User: The target is a bacterial DUF86 domain-containing protein, and the site is a mostly helical surface with an adjoining loop. The binder is a nanobody, numbered sequentially along its chain rather than by an antibody scheme.

Target sequence: MAKDPKLYADHLLEAIANIEEDIAGHDFDSFRSDRRAKQLVERNLEIISEASRRLPDRLKAKENEIEWKAIAGIGNILRHDYHDSHPVILWETCKKDLARLKAAVIRIRRELAREKSRDRDLSL

Starting nanobody: QLQLVESGGGLVQAGGSMRLSCAASGSSGINNMGWHRQAPGKQRELVAAITLLVTDYDDSVKGRFTISRDNTKNTVYLQMNSLKVEDTAVYYCARKGDFSKEYEYWGQGTQVTVSS

The predicted pose of the binder on its target:
Amino acid sequence: MAKDPKLYADHLLEAIANIEEDIAGHDFDSFRSDRRAKQLVERNLEIISEASRRLPDRLKAKENEIEWKAIAGIGNILRHDYHDSHPVILWETCKKDLARLKAAVIRIRRELAREKSRDRDLSL
Amino acid sequence: QLQLVESGGGLVQAGGSMRLSCAASGSSGINNMGWHRQAPGKQRELVAAITLLVTDYDDSVKGRFTISRDNTKNTVYLQMNSLKVEDTAVYYCARKGDFSKEYEYWGQGTQVTVSS
């Protein structure tokens, strides 16, 4: 029996919420000098990456502004481009782009809930 | 040392298609890249951006242009379809700086000319 894909959407949204909490109260200058905040963001981005790979491709295809292939490989990207140069990438990801990923995953989760409800109705 | 080299520009008829390439050399990645253009007598403008999570487009090109990347080739692309005379410009590939939110690394530019 396959696991409910909604669980992976929930994990992804939880990791986004953790990032939002971890950077609350920062500006770019305070963030780039805070090694622990950067490490926490990187950890949650890896969780996002893993969870995103478990979402149905058919639903991800409807969210064409999201770079799903890059998200799936975030760990490799961060390790290869890792260095003192990460702070801008991490900051802009968190402050500018994360909200669009969040909205896309909420839409995916909503569709998954609708499909599960329809399946239950048909089986009754 | 990062270098950005554009290619693929030239002359094309209105309604046609063209694909621009931006090869990045050096040790830096291609995670925060943009295509800009500058038409004669106009300010340089961002046309398309690609980040770690999303792509973004100017309204004048949305639905016609597609930015993409190939990390294995360290290359960013701009696919331009349904070209219009007003798309005529020098197109520049740019990357944001490591410690700045501004585009700091720029290619030499490639001319795109759309004839009626």
């Amino acid at each position: 029996m396959a696991k409910d894909p909604k669980l992976y959407a929930d994990h992804l949204l939880e990791a986004i919420a953790n990032i939002e909490e971890d950077i609350a109260g920062h500006d770019f200058d305070s963030f780039r000098s805070d090694r622990r905040a950067k490490q926490l963001v990187e950890r949650n981005l890896e969780i996002i990456s893993e969870a995103s790979r478990r979402l149905p491709d058919r639903l991800k295809a409807k969210e064409n502004e999201i770079e799903w292939k890059a998200i799936a490989g975030i760990g490799n990207i961060l390790r290869h481009d890792y260095h003192d140069s990460h702070p801008v990438i991490l900051w802009e990801t968190c402050k500018k782009d994360l909200a669009r990923l969040k909205a896309a995953v909420i839409r995916i989760r909503r569709e998954l809930a609708r499909e599960k409800s329809r399946d239950r109705d048909l089986s009754l | 040392q990062l270098q950005l080299v554009e290619s693929g520009g030239g002359l094309v008829q209105a309604g046609g298609s063209m694909r621009l390439s931006c090869a990045a050399s050096g040790s830096s990645g291609i995670n925060n890249m943009g295509w800009h253009r500058q038409a004669p007598g106009k300010q340089r403008e961002l046309v398309a951006a690609i980040t770690l999570l999303v792509t973004d487009y100017d309204d004048s090109v949305k639905g016609r242009f597609t930015i993409s990347r190939d990390n294995t080739k360290n290359t960013v692309y701009l696919q331009m379809n349904s070209l219009k005379v007003e798309d005529t410009a020098v197109y520049y590939c740019a990357r944001k700086g490591d410690f700045s939110k501004e585009y700091e690394y720029w290619g030499q530019g490639t001319q795109v000319t759309v004839s009626s």

How do the two meet?

Advisor: All structures and outcomes here are computed predictions, not measurements. The binder's CDR2 makes most of the contact. Its Leu53 sits among target Ile71, Thr93, Asp97, Leu98 and Leu101, and its Leu52 rests against target Ile74 and Ile77. The backbones of binder Leu53 and Thr55 hydrogen-bond to those of target Glu67 and Glu65. Salt bridges join binder Asp56 to target Arg100 and binder Arg69 to target Glu67.

User: What happens with L52H and L53F in CDR2?

Advisor: This variant is a far poorer predicted binder. Both leucines originally touch hydrophobic target side chains, and with both replaced the nanobody has no reliable placement. Neither swap can be blamed separately.

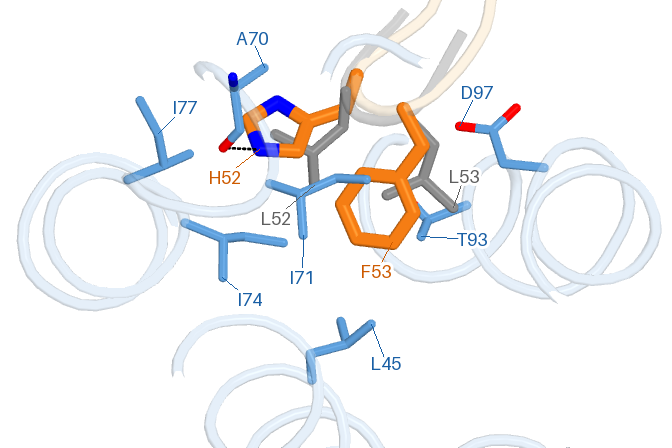
L53F and L52H near target Ile71, Ile74, Ile77 and Thr93, with old side chains gray, new ones orange and target residues blue. Each close-up shows one of several predicted models, with close polar atoms joined by dashes; the text follows the consensus of the predictions, so the two can differ.

User: What about G29Q in CDR1 with D98G in CDR3?

Advisor: The pair is predicted to be harmless but no improvement, so the start remains the working design. Binder Gln29 gains a hydrogen bond to the backbone of target Ile77, while Gly98, like the aspartate it replaces, only grazes the target. An added hydrogen bond need not bring a net gain.

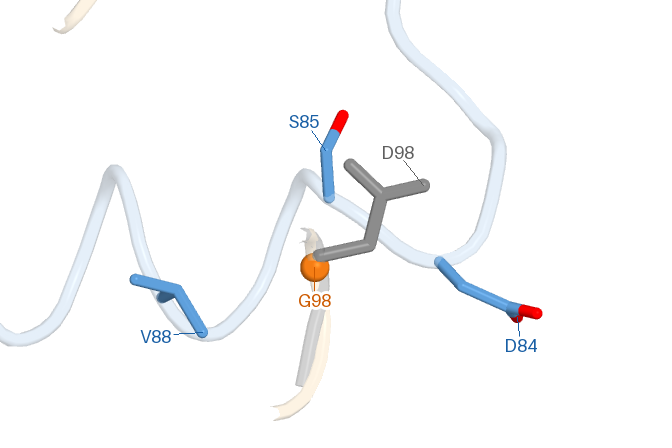
D98G beside target Asp84, Ser85 and Val88.

User: And T51S, L53W and D98F?

Advisor: Together they are predicted to be very harmful. Binder Thr51 originally hydrogen-bonds to target Asp97, Leu53 is closely surrounded, and Asp98 is peripheral. Tryptophan may be too bulky at 53, but no dependable structure emerges to check that.

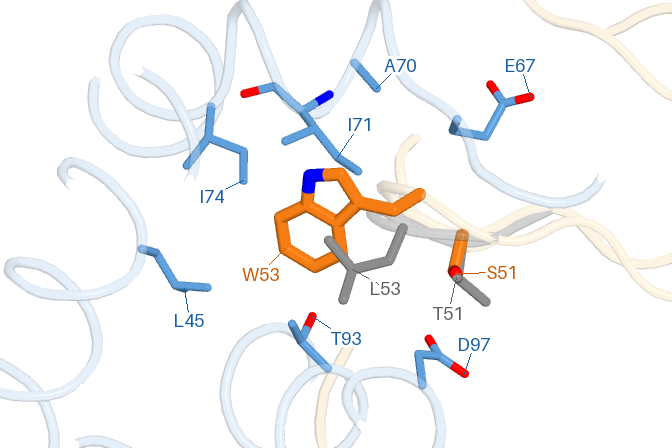
L53W and T51S overlaid on the working design's pose, near target Ile71, Ile74 and Asp97.

User: How do V54D, D98L and K101F fare?

Advisor: They give a much poorer predicted binder, with no trustworthy docked arrangement. Binder Val54 lies against target Asp97 and Arg100, so an aspartate there might be repelled by Asp97. The two CDR3 swaps replace only glancing contacts, though they could contribute.

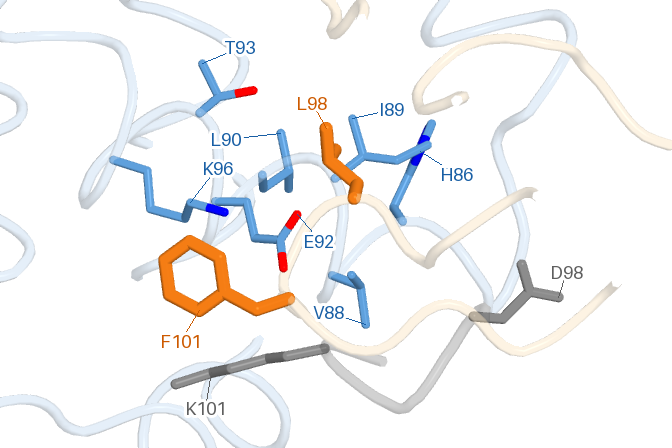
D98L and K101F overlaid on the working design's pose, near target Val88, Ile89 and Glu92.

User: What does I50L with L53F do?

Advisor: This pair is predicted to be harmful. Binder Phe53 keeps the backbone bond to target Glu67 and additionally reaches target Leu45 and Ile74. However, binder Leu50 nearly loses the contact that isoleucine makes with Glu67, and binder Thr51 stops packing against target Asp97. Those losses may outweigh the ring's extra reach.

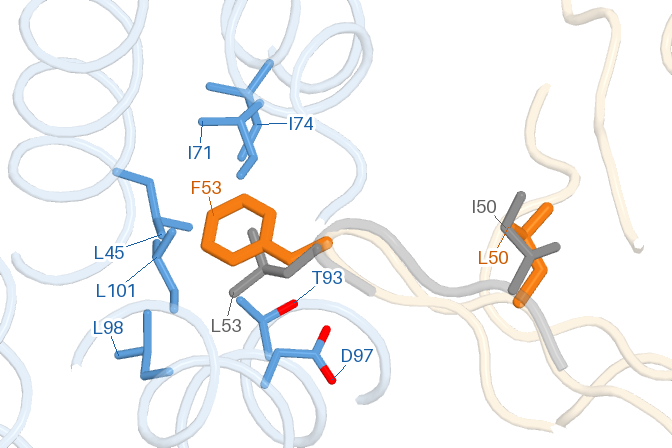
L53F and I50L, with target Leu45, Ile71, Ile74 and Asp97.

User: What about G29K, V54D and F99Y?

Advisor: The combination is predicted to be very harmful, and the complex cannot be modelled with confidence. Binder Gly29 and Phe99 only skim the target beforehand. A second setback involving V54D fits the idea that an acid is unwelcome beside target Asp97, without isolating it.

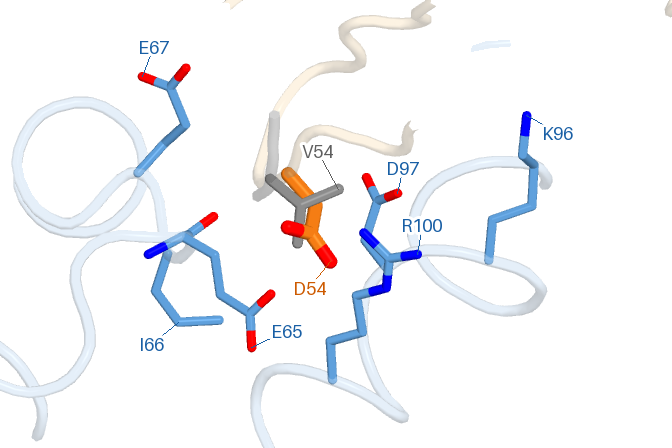
V54D near target Glu65, Asp97 and Arg100.

User: And I50T with D98E?

Advisor: That is a poorer predicted binder. Binder Thr50 hydrogen-bonds to target Glu67 in place of isoleucine's packing, and the salt bridge from binder framework residue Arg69 to Glu67 disappears. Binder Glu98 gains contact with target Ser85 and Pro87, which apparently does not compensate.

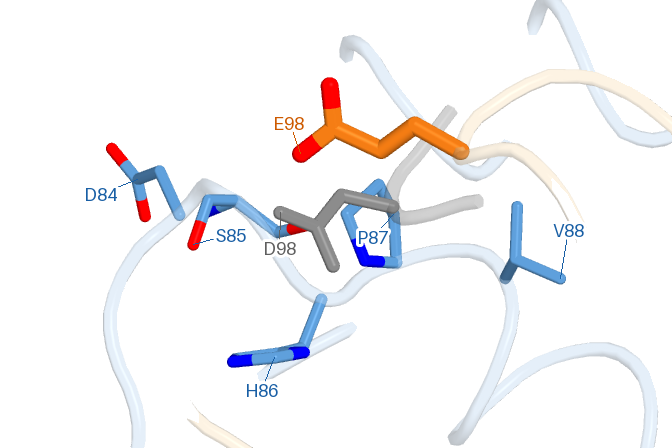
D98E beside target Ser85, Pro87 and Val88.

User: How about S28N, L53K and S100I?

Advisor: These are predicted to be very harmful, leaving no credible binding geometry. Binder Ser28 and Ser100 have little or no target contact to lose. The likeliest cause is Lys53, which would bring a charge into the largely hydrophobic pocket that leucine occupies.

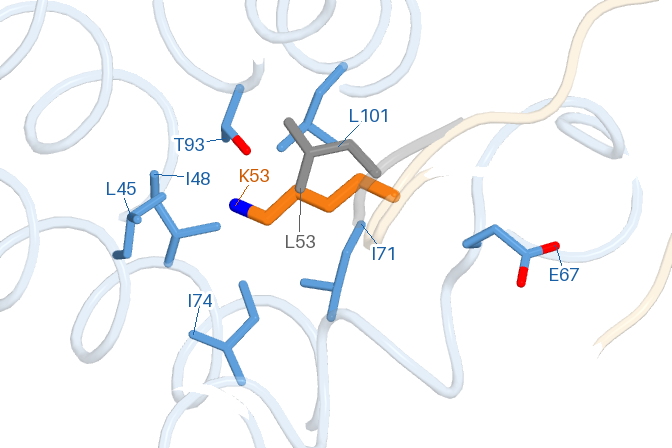
L53K overlaid on the working design's pose, among target Leu45, Ile71, Ile74 and Leu101.

User: What does L52H do alone?

Advisor: It is predicted to be very harmful in the starting design. Binder Leu52 lies against target Ile74 and Ile77, and the more polar histidine may suit that patch poorly. The variant's placement is too uncertain to show new contacts.

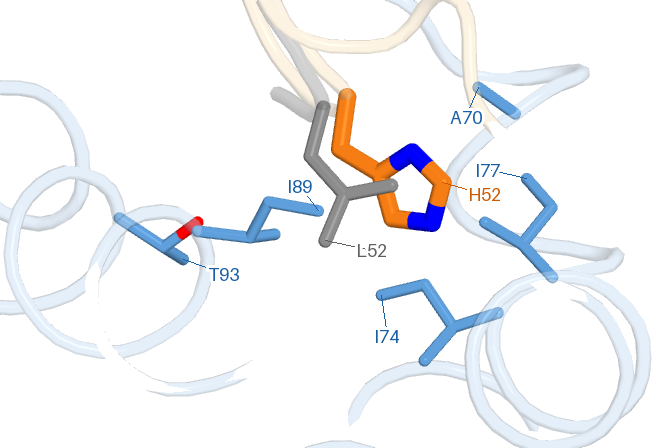
L52H overlaid on the working design's pose, near target Ile74, Ile77 and Thr93.

User: And L53F with F99L?

Advisor: This is a better predicted binder and becomes the working design. Binder Phe53 extends to target Leu45 and Ile74 and adds a backbone hydrogen bond to target Asp97. In CDR3, where Phe99 only brushes the surface, Leu99 settles against target Phe28, Val88 and Glu92, its backbone bonding to Glu92. Binder Leu52 also gains contacts with target Thr93 and Asp97, although the binder's Thr51 packing and Arg69 salt bridge are lost.

A fuller pocket and a closer CDR3 plausibly explain the gain. Since L53F also appears in poorer variants, the credit belongs to the pair.

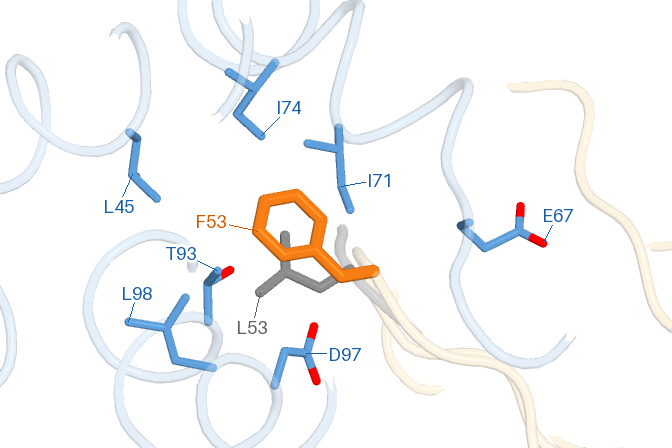
L53F among target Leu45, Ile71, Ile74, Thr93 and Asp97.

User: What do G29H, T51S and T55L do on that background?

Advisor: They are predicted to be helpful, and all three are carried forward. Binder His29 lies against target Tyr82 and Ile89, offering surface that glycine lacks. Binder Ser51 preserves the hydrogen bond to target Asp97, and binder Leu55 keeps the backbone pairing with target Glu65 while giving up threonine's side-chain bond. The binder's Arg69 salt bridge returns, though its Ile50 and Phe53 lose packing with target Glu67 and Leu45, respectively. The new CDR1 contact may matter, but no swap is isolated.

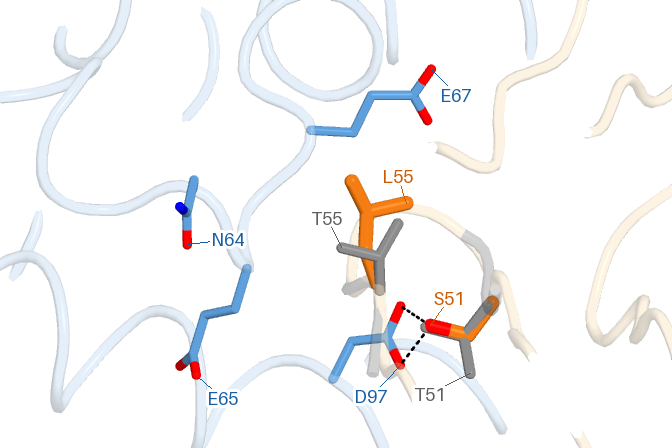
T55L and T51S with target Asn64, Glu65, Glu67 and Asp97.

User: How do S28T, F53N and L99V fare?

Advisor: The variant is a far poorer predicted binder, with no settled position on the target. Asparagine would put a small polar group where binder Phe53 meets target Ile71, Ile74 and Leu101. Valine may also fall short of target Phe28, which binder Leu99 reaches. Both explanations are inferences from the old contacts.

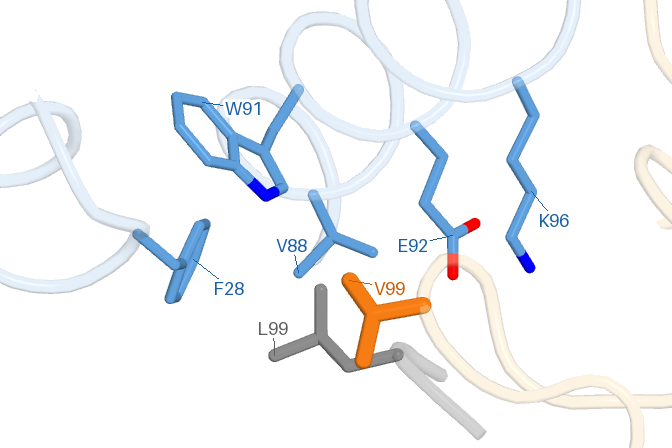
L99V overlaid on the working design's pose, near target Phe28, Val88 and Glu92.

User: What about F53W and L99W?

Advisor: The two are predicted to be very harmful. Binder Trp53 still occupies the pocket, keeping its backbone bonds and touching more of the lining. Binder Trp99, though, loses leucine's contacts with target Phe28, Val88 and Glu92 and meets Pro87 instead. Binder His29 and Leu55 also lose packing with target Ile89 and Glu67. The added bulk may disturb the fit across the interface.

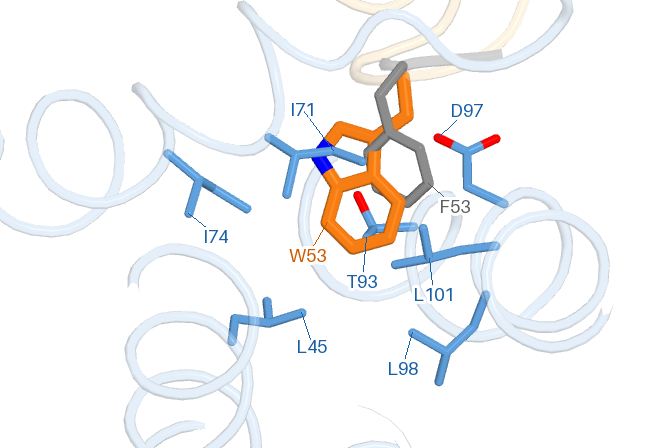
F53W among target Leu45, Ile71, Ile74, Leu98 and Leu101.

User: And S28F, V54I and D98I?

Advisor: This is a much poorer predicted binder. Binder Ile54 retains contact with target Asp97 and Arg100, binder Ile98 still meets target Val88, and binder Phe28 finds no stable partner. Binder Asp56 now approaches the like-charged target Glu65, which may cost something, but the contacts do not explain so large a drop.

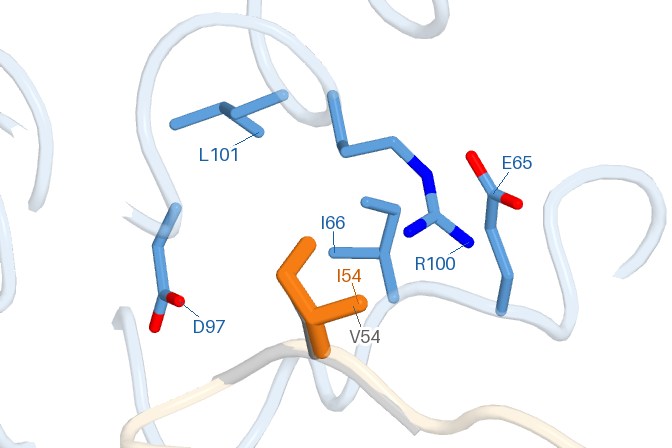
V54I near target Glu65, Asp97 and Arg100.

User: What happens with S51H, F53L and D98I?

Advisor: The set is predicted to be very harmful and yields no reliable complex. Histidine may not reproduce the compact hydrogen bond from binder Ser51 to target Asp97, and leucine would fill less of the pocket than Phe53. Yet the starting design docks with Leu53, so that swap alone is an uncertain explanation.

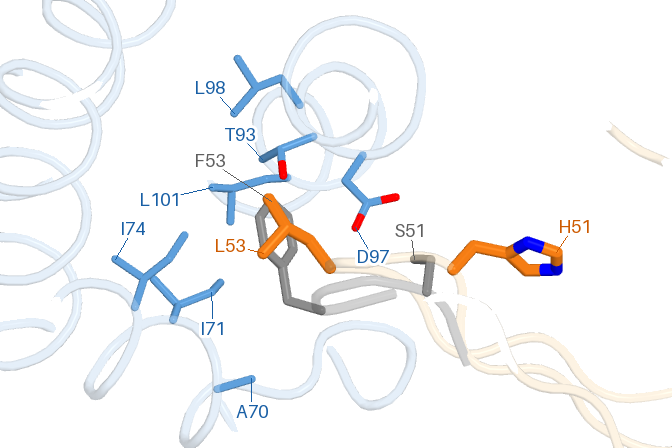
F53L and S51H overlaid on the working design's pose, near target Ile71, Thr93 and Asp97.

User: What does S28V do alone?

Advisor: It is predicted to be harmless, with no real gain, and is not kept. Binder Ser28 scarcely reaches target Tyr82, and valine makes no consistent contact, as might be expected at the rim of an interface.

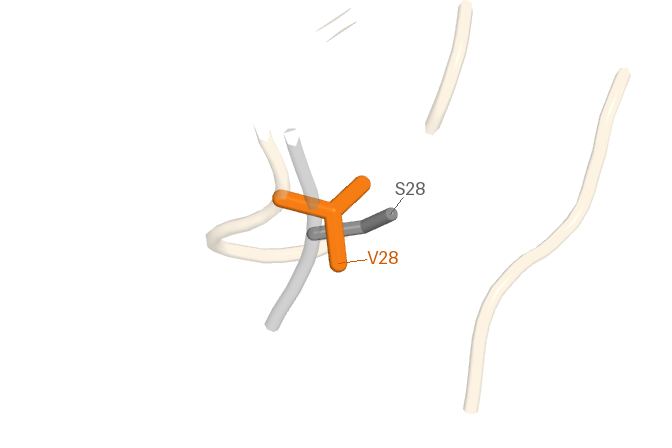
S28V on the binder, with no target residue close enough to be drawn.

User: And L52H on the current working design?

Advisor: Here it is predicted to be helpful, and it is kept. Binder Leu52 touches target Ile74, Ile77 and Thr93, whereas His52 lies against target Ile89, Glu92 and Thr93 and hydrogen-bonds to the latter two. The backbone bond to target Asp97 remains.

The same single swap is predicted to be very harmful in the starting design, so its effect depends on the surrounding sequence. The intervening swaps may position histidine where its ring nitrogens can find polar partners.

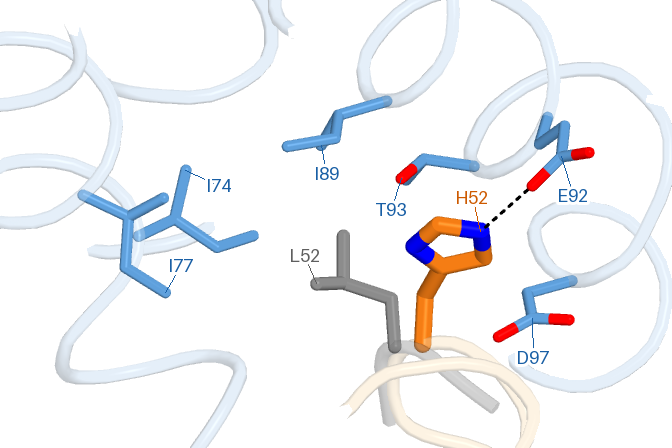
L52H with target Ile74, Ile77, Ile89, Glu92 and Thr93.

User: Which design comes out best overall?

Advisor: The one carrying G29H, T51S, L52H, L53F, T55L and F99L. It is a far better predicted binder than the start, and its interface is modelled with confidence.

Final nanobody: QLQLVESGGGLVQAGGSMRLSCAASGSSHINNMGWHRQAPGKQRELVAAISHFVLDYDDSVKGRFTISRDNTKNTVYLQMNSLKVEDTAVYYCARKGDLSKEYEYWGQGTQVTVSS

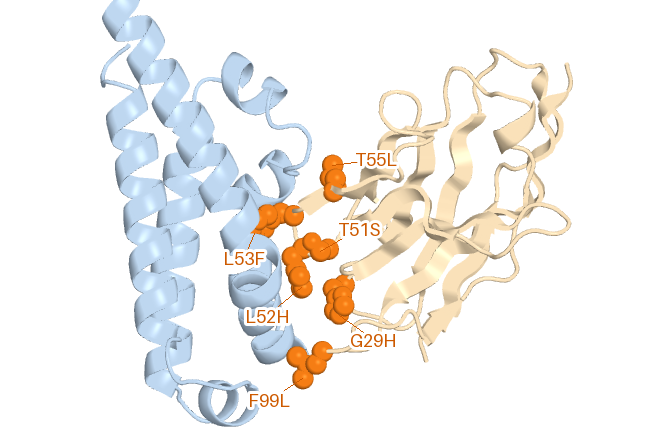
The whole final complex, with the target pale blue, the binder pale orange and side chains that differ from the start as orange spheres.

User: What does this target want from a binder?

Advisor: The predictions favor an interface centered on CDR2. They put a hydrophobic side chain at binder position 53, phenylalanine in the best design, in the pocket around target Ile71 and Leu101, with backbone pairing from positions 53 and 55 to target Glu67 and Glu65. Beside target Asp97, they favor a small hydroxyl residue at binder 51 and valine at 54. Histidine at 52 suits target Glu92 and Thr93, but helps only in the later background.

Around that core, the favored binder keeps Ile50 and uses Asp56 and Arg69 to complement target Arg100 and Glu67. Its Leu99 meets target Phe28 and Glu92, and its His29 meets target Ile89.

The predictions disfavor variants with lysine or asparagine at binder 53, tryptophan at 53 or 99, aspartate at 54, or leucine or threonine at 50. Those warnings all come from combined swaps, so each is provisional.